Researcher: The target is a phosphatidic acid phosphatase type 2/haloperoxidase domain-containing protein from the FCB group.

Target sequence: MRRILGYVVVGTLACSGQLSAQRSSTDNVELSGDILATALPAAALASTLIWKDDQRATLQFAMTTVTSFAVTHVLKRVVDKPRPNGGDHAWPSGHTSSAFSGAAFLQIRHGWRVGVPAYLLAGYVGWTRAYVDAHDYWDVLGGTIVGIGSAYLFAKPYDPNRIAVSLGKRDEAYSMEVSFRF

Starting minibinder: SVEVTATMSVDEDGNPPTIKMVMKGLSKKNQKKLDALFDEYAPIFEKREKMIAKKAKENGGKYTEESMMDDFETFMIIMEFLYKIMMILQSN

Predicted structure:
């Protein structure tokens, strides 16, 4: 049984935002989310070309990106969840999976000094999807897991405890914990 | 009145963050559905974790194509499980 030590980032998934009004007058929040969803993977790629003379890093990034995209789009078609704005193919969020794949890749290769700000920016990208009613927070959670999981599959040497799931129930509270380990 | 909290935590070994989801305030009907779902998936995750650990011990911890496929399958089972949780909770 492994204890996890470190900073805890708390996110609350609440249903109240699902009744959101149609704020259609501004694209600035949406544009910033679109930019960051590309910039985080781009920064991850650039880091493989600039700071580490390790040709495997670029291949690992490529496999991360392809896997995140493929898994996201397969799930979108299979699940075909409706969006808050009336569209389709909501789950999981593509912007969120892209942003978190880049952030996770950066964190794995450059540590938590880079990882903390990268994950905060990825969290912002997820929030922008809920803000513009393109996704709900279930979609954001799904995208987060796809993005981090895709980076984890390729970014370091094999560890047999790489993915662990713990389920719990206490006093009518249910928990699921997904751990990605190296 | 269903409360879902998701948290991310830092791992001292430089791993990606651990994601923990806690669900509270469920109806008795949905508690029964989640009990059944947890009972179905808990042994699946436990069995897979043991199988992967056994294979790693037998091959000296080398990462093979089989290792990658096993990890990918576990990952897809996690997504399936998360989807089923989402469907139960959104039916409230």
């Amino acid at each position: 049984m492994r204890r996890i030590l470190g900073y805890v980032v708390v996110g609350t998934l609440a249903c109240s935002g699902q009744l959101s009004a149609q704020r259609s007058s501004t694209d600035n929040v949406e544009l910033s989310g679109d930019i960051l969803a590309t910039a985080l993977p781009a920064a991850a790629l650039a880091s493989t070309l600039i700071w580490k003379d390790d040709q495997r890093a670029t291949l690992q990034f490529a496999m991360t990106t392809v896997t995140s995209f493929a898994v996201t789009h397969v799930l979108k078609r299979v699940v075909d969840k409706p969006r808050p704005n009336g569209g389709d193919h909501a789950w999981p969020s593509g912007h969120t999976s892209s942003a978190f794949s880049g952030a996770a890749f950066l964190q794995i290769r450059h540590g938590w000094r880079v990882g903390v700000p990268a994950y905060l920016l990825a969290g912002y990208v997820g929030w922008t999807r809920a803000y513009v009613d393109a996704h709900d927070y279930w979609d954001v959670l799904g995208g987060t897991i796809v993005g981090i999981g895709s980076a984890y599959l390729f970014a370091k040497p094999y560890d047999p405890n790489r993915i662990a799931v713990s389920l719990g129930k206490r006093d009518e509270a249910y928990s699921m914990e997904v751990s990605f380990r190296f | 009145s269903v409360e879902v909290t998701a948290t991310m935590s830092v791992d001292e070994d430089g791993n990606p963050p651990t994601i923990k989801m806690v669900m509270k305030g469920l109806s008795k009907k949905n508690q029964k559905k989640l009990d059944a779902l947890f009972d179905e998936y808990a042994p699946i995750f436990e069995k897979r974790e043991k199988m992967i650990a056994k294979k790693a011990k037998e091959n000296g911890g080398k990462y093979t194509e089989e290792s990658m496929m096993d990890d990918f399958e576990t990952f897809m089972i996690i997504m399936e499980f998360l989807y089923k949780i989402m469907m139960i909770l959104q039916s409230n």

Modeller: Every structure here, and every gain, loss or lack of effect, is computed rather than measured.

Researcher: The binder's loop residue Asp13 forms a salt bridge with target Arg2. Estimate whether Asp13Trp improves, impairs or maintains binding.

Modeller: It likely maintains binding, so Asp13 stays. Tryptophan only grazes Arg2, suggesting that the salt bridge contributes little.

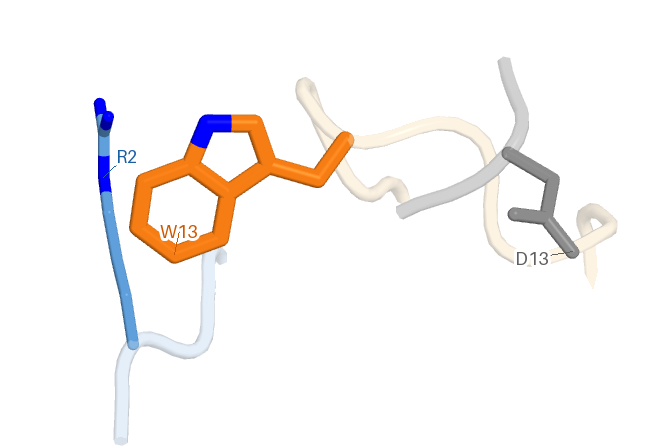
Asp13Trp near target Arg2, with the old binder laid onto the new pose, the old side chain gray, the new one orange and target residues blue. Dashes in these pictures mark polar contacts in a single prediction; the text counts only contacts that most of the models share.

Researcher: Binder Met21, in the second strand, touches target Trp138 and Met176, while Phe75, in the second helix, touches target Val71, Ile145 and Val146. Would Met21Phe + Phe75Lys mature affinity?

Modeller: No, predicted affinity falls sharply, and both are dropped. The mutant has no reliable pose. Charge against a greasy surface or crowding by the new ring could be responsible, but the effects cannot be separated.

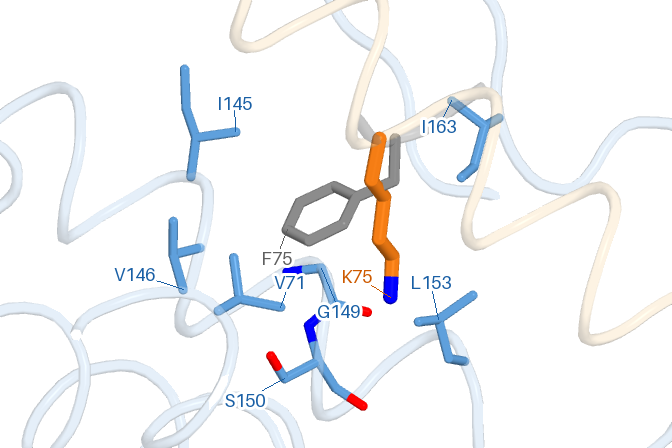
Phe75Lys laid onto the earlier design's pose, near target Val71, Ile145 and Val146.

Researcher: Binder Asp71, in the second helix, forms a salt bridge with target Arg162. True or false: Asp71Gln would favor binding.

Modeller: True, by a large predicted margin, making this the best design so far. Glutamine hydrogen-bonds to the backbone of target Pro160, Arg162 and Ile163 and rests against Asn161. A longer, neutral amide seems to suit this stretch better than a short acid.

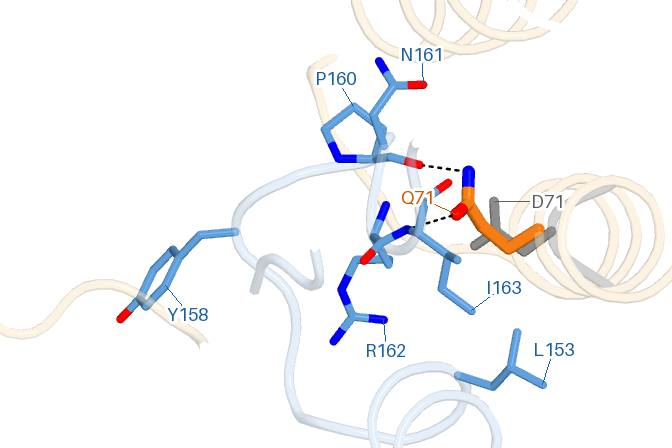
Asp71Gln beside target Pro160, Asn161, Arg162 and Ile163.

Researcher: Further along that helix, Tyr83 lies against target Val79 and Trp91. How would Tyr83Glu affect binding?

Modeller: It likely improves binding and is carried forward. Glutamate touches the same residues, so the ring appears dispensable, but the contacts don't explain the gain.

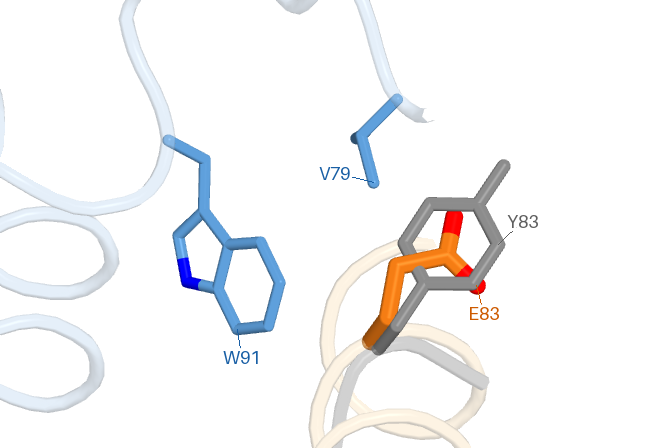
Tyr83Glu beside target Val79 and Trp91.

Researcher: Binder Asn15, in a loop, makes a backbone hydrogen bond to target Trp112. Would Asn15Pro be an affinity-maturing change?

Modeller: No, predicted affinity stays flat, and Asn15 remains. Proline loses the bond and hardly meets Trp112, so that bond may matter little.

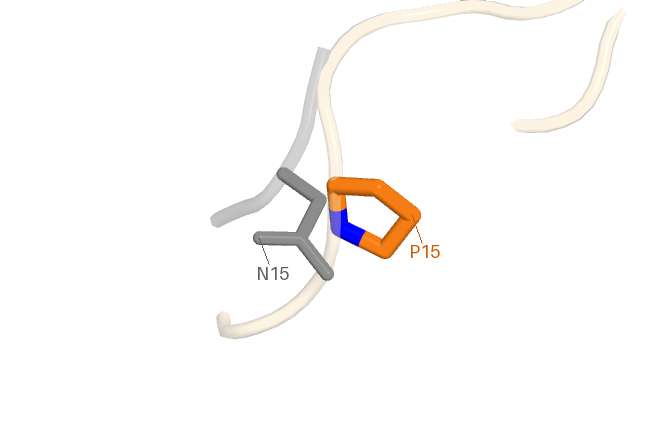
Asn15Pro, with no target residue close enough to draw.

Researcher: Binder Pro17, in the second strand, touches target Trp112, Tyr152 and Phe180. Ala42, in the first helix, just brushes target Leu167. True or false: Pro17Leu + Ala42Lys would favor binding.

Modeller: True, as predicted, and both enter the best design so far. Leucine keeps a backbone hydrogen bond with target Phe180 and extends to Tyr119 and Ile148, while lysine stays marginal. Fuller hydrophobic packing is a plausible reason, though neither change is isolated.

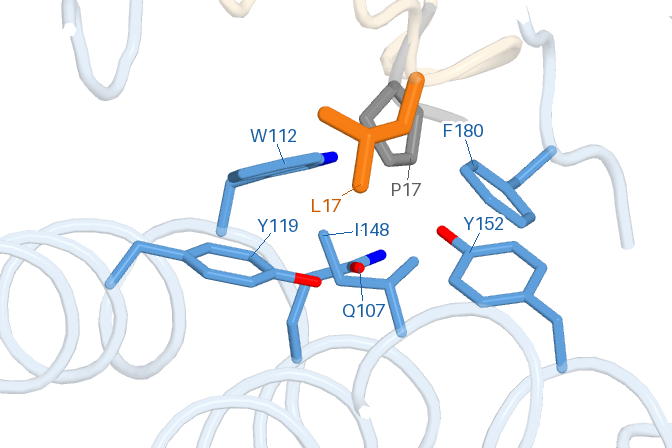
Pro17Leu among target Trp112, Tyr119, Ile148, Tyr152 and Phe180.

Researcher: In the same strand, Ile19 pairs its backbone with target Val178. Estimate the effect of Ile19Gly.

Modeller: It likely impairs binding severely and is discarded. No dependable pose emerges. Glycine can still make backbone bonds, but its flexibility and missing side chain probably undermine the strand.

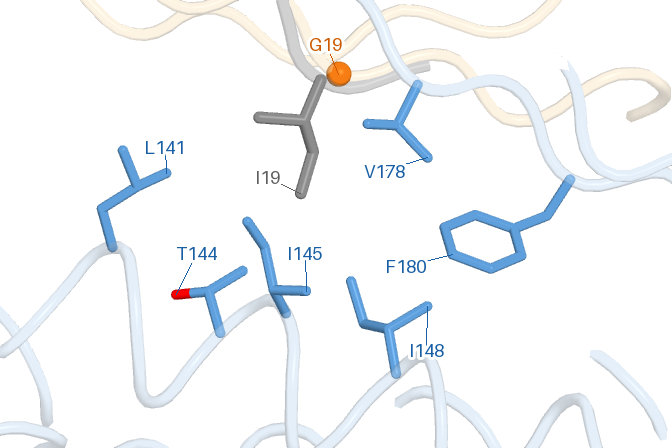
Ile19Gly near target Ile145, Val178 and Phe180.

Researcher: Binder Met68, in the second helix, rests on target Phe154. Would Met68Val mature affinity?

Modeller: No, it erodes predicted affinity, so methionine stays. Valine still meets Phe154, but a short, branched side chain may cover the ring less well and is less suited to a helix.

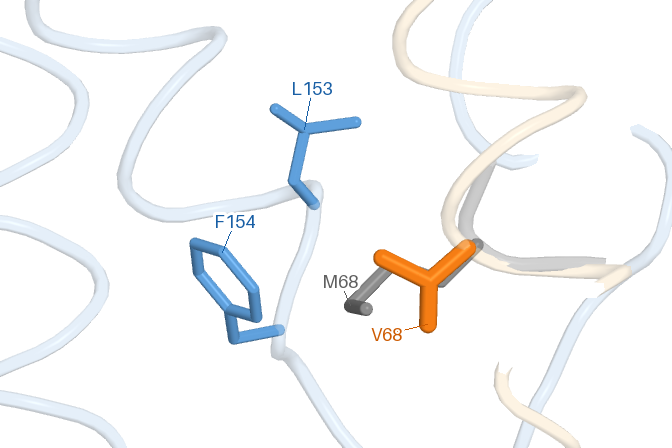
Met68Val beside target Leu153 and Phe154.

Researcher: Binder Leu17 touches target Trp112, Tyr119, Ile148 and Tyr152, and helical Phe72 touches target Val71 and Leu153. True or false: Leu17Ala + Phe72Val would favor binding.

Modeller: False; binding is predicted to suffer greatly, and neither is kept. The pose shifts, alanine retains only the backbone bond to target Phe180, and valine meets target Phe154 instead. Lost hydrophobic bulk probably matters, though either change could dominate.

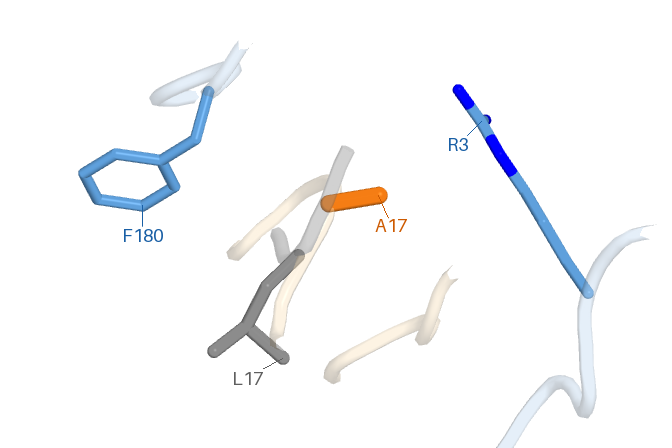
Leu17Ala near target Arg3 and Phe180, with the old binder laid onto the new pose.

Researcher: Binder Glu40, in the first helix, has no persistent target contact. Does Glu40Lys improve, impair or maintain binding?

Modeller: It likely maintains binding, and Glu40 stays. Lysine finds no lasting partner either, presumably explaining why reversing the charge matters so little.

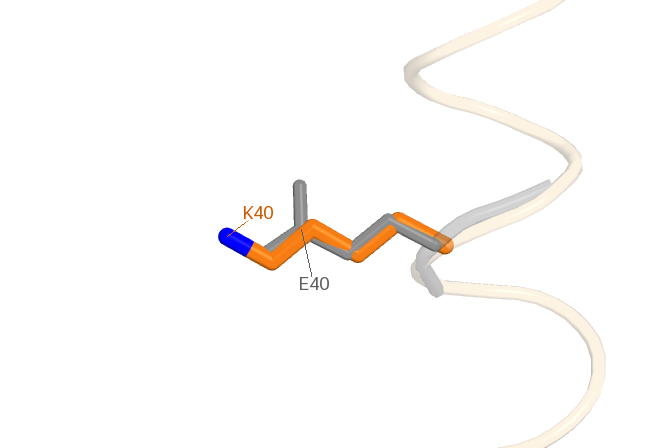
Glu40Lys, with no target residue close enough to draw.

Researcher: Binder Phe75 now sits among target Val71, Ile145, Val146, Gly149 and Ile163. Would Phe75Tyr be affinity-maturing?

Modeller: No, predicted affinity declines, so phenylalanine stays. Tyrosine hydrogen-bonds to target Ser150 and the Val146 backbone but loses Ile145 and Ile163. The site seems to prefer nonpolar packing, which also fits the earlier mutant containing lysine here.

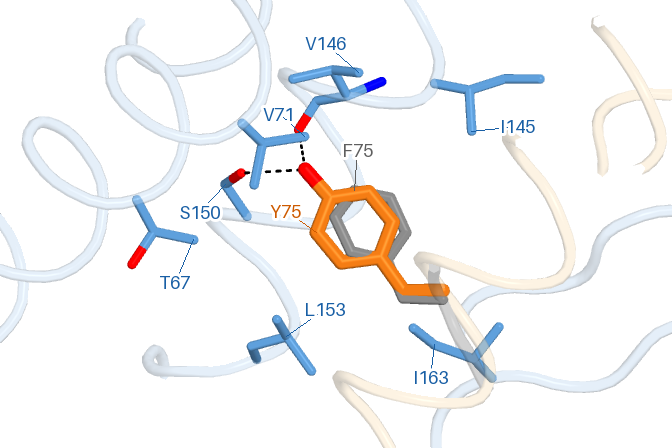
Phe75Tyr among target Val71, Ile145, Val146, Ser150 and Ile163.

Researcher: A helical turn away, Met79 contacts target Leu75, Trp91, Gly142, Ile145 and Val146. True or false: Met79Ser would favor binding.

Modeller: False; the predicted loss is large, and Met79 remains. Serine only skims target Val71 and Leu75, and neighboring binder residues lose contacts too. It probably leaves a hydrophobic hollow unfilled.

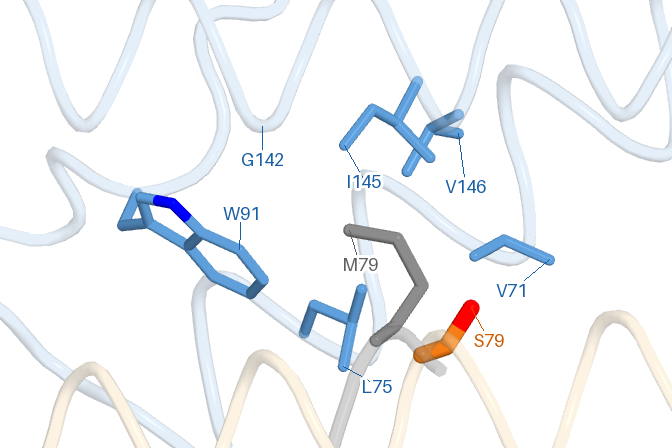
Met79Ser near target Leu75, Trp91, Ile145 and Val146.

Researcher: Binder Met8, in the first strand, touches target Tyr119 and Ile148. Estimate the effect of Met8Phe.

Modeller: It likely impairs binding and is set aside. The ring meets target Thr144 instead, and binder Leu17 loses target Trp112 and Tyr119. A flexible chain may fit this shared patch better than a rigid ring.

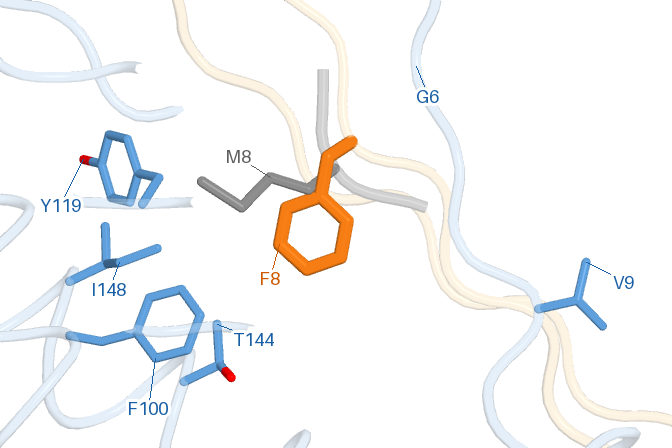
Met8Phe near target Tyr119, Thr144 and Ile148.

Researcher: Binder Glu49, in the first helix, grazes target Asn161. Would Glu49Gln mature affinity?

Modeller: Yes, predicted affinity rises, giving a new best design so far. Glutamine makes only glancing contact with target Pro160, Asn161, Ile163 and Ala164. Removing charge near this stretch may help, but such faint contacts don't establish why.

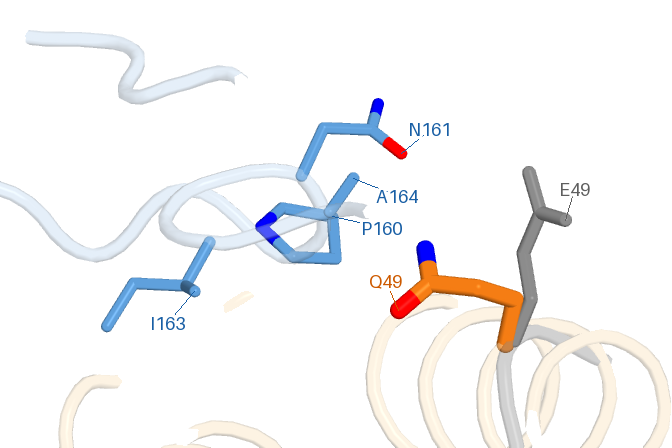
Glu49Gln near target Pro160, Asn161, Ile163 and Ala164.

Researcher: Binder Gln71 now hydrogen-bonds to target Tyr158 and the backbone of Pro160 and Ile163. True or false: Gln71Asn would favor binding.

Modeller: False; predicted binding drops steeply, so glutamine stays. Asparagine still bonds to the target backbone but loses Tyr158. Since aspartate is equally short and also trails glutamine, reach seems important, and an amide alone is not enough.

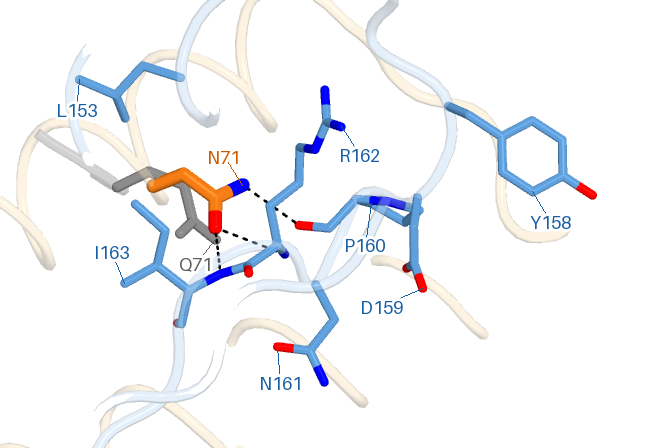
Gln71Asn beside target Tyr158, Pro160, Arg162 and Ile163.

Researcher: Binder Pro16, in the loop before the second strand, touches target Ser179 and Arg181. How would Pro16Trp affect binding?

Modeller: It likely impairs binding greatly and is dropped. Tryptophan adds contacts with target Ala164 and Phe180, while binder Asn15 loses its packing against target Arg181 and Phe182. Proline may hold the loop in a shape that extra contact cannot replace.

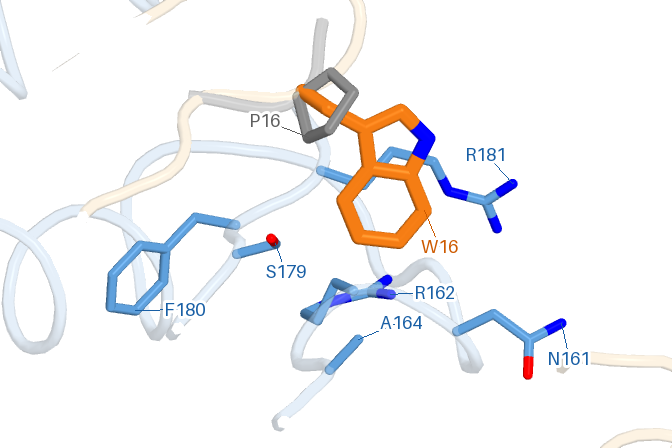
Pro16Trp near target Ala164, Ser179, Phe180 and Arg181.

Researcher: Which design is best overall?

Modeller: The one carrying Pro17Leu + Ala42Lys + Glu49Gln + Asp71Gln + Tyr83Glu. It is predicted to bind far better than the start, with a confidently modelled interface.

Final sequence: SVEVTATMSVDEDGNPLTIKMVMKGLSKKNQKKLDALFDEYKPIFEKRQKMIAKKAKENGGKYTEESMMDQFETFMIIMEFLEKIMMILQSN

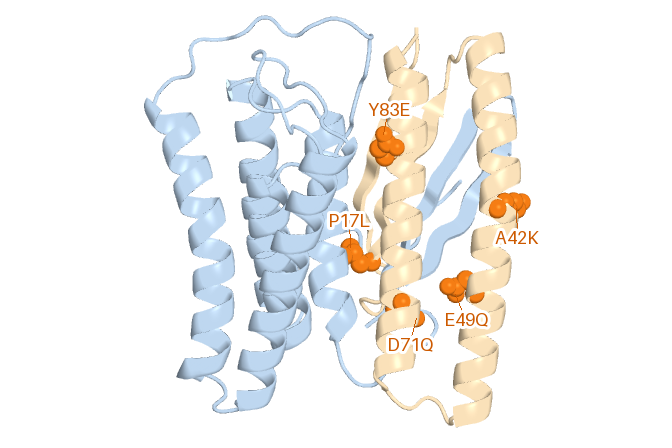
The final complex, with the target pale blue, the binder pale orange and side chains that differ from the start as orange spheres.

Researcher: What does this target want from a binder?

Modeller: The predictions favor a strand paired with the target's Tyr174 to Phe180 segment, beside a helix presenting nonpolar side chains to the target's helices. In and around that binder strand, they favor Pro16, Ile19 and probably Leu17, which shares the patch around target Tyr119 with flexible Met8. On the helix, they favor Met68 against target Phe154, and Phe75 and Met79 against target Ile145 and Val146. Glutamine at binder position 71 offers reach and hydrogen bonds to the target's Tyr158 to Ile163 stretch. Gln49 and Glu83 are also preferred, for less clear reasons, while positions 13, 15 and 40 tolerate the changes tried.

The predictions argue against glycine in the paired strand, shrinking or adding polarity to the hydrophobic anchors, shortening Gln71, and bulky rings at positions 8 and 16, even where a change brings new contacts.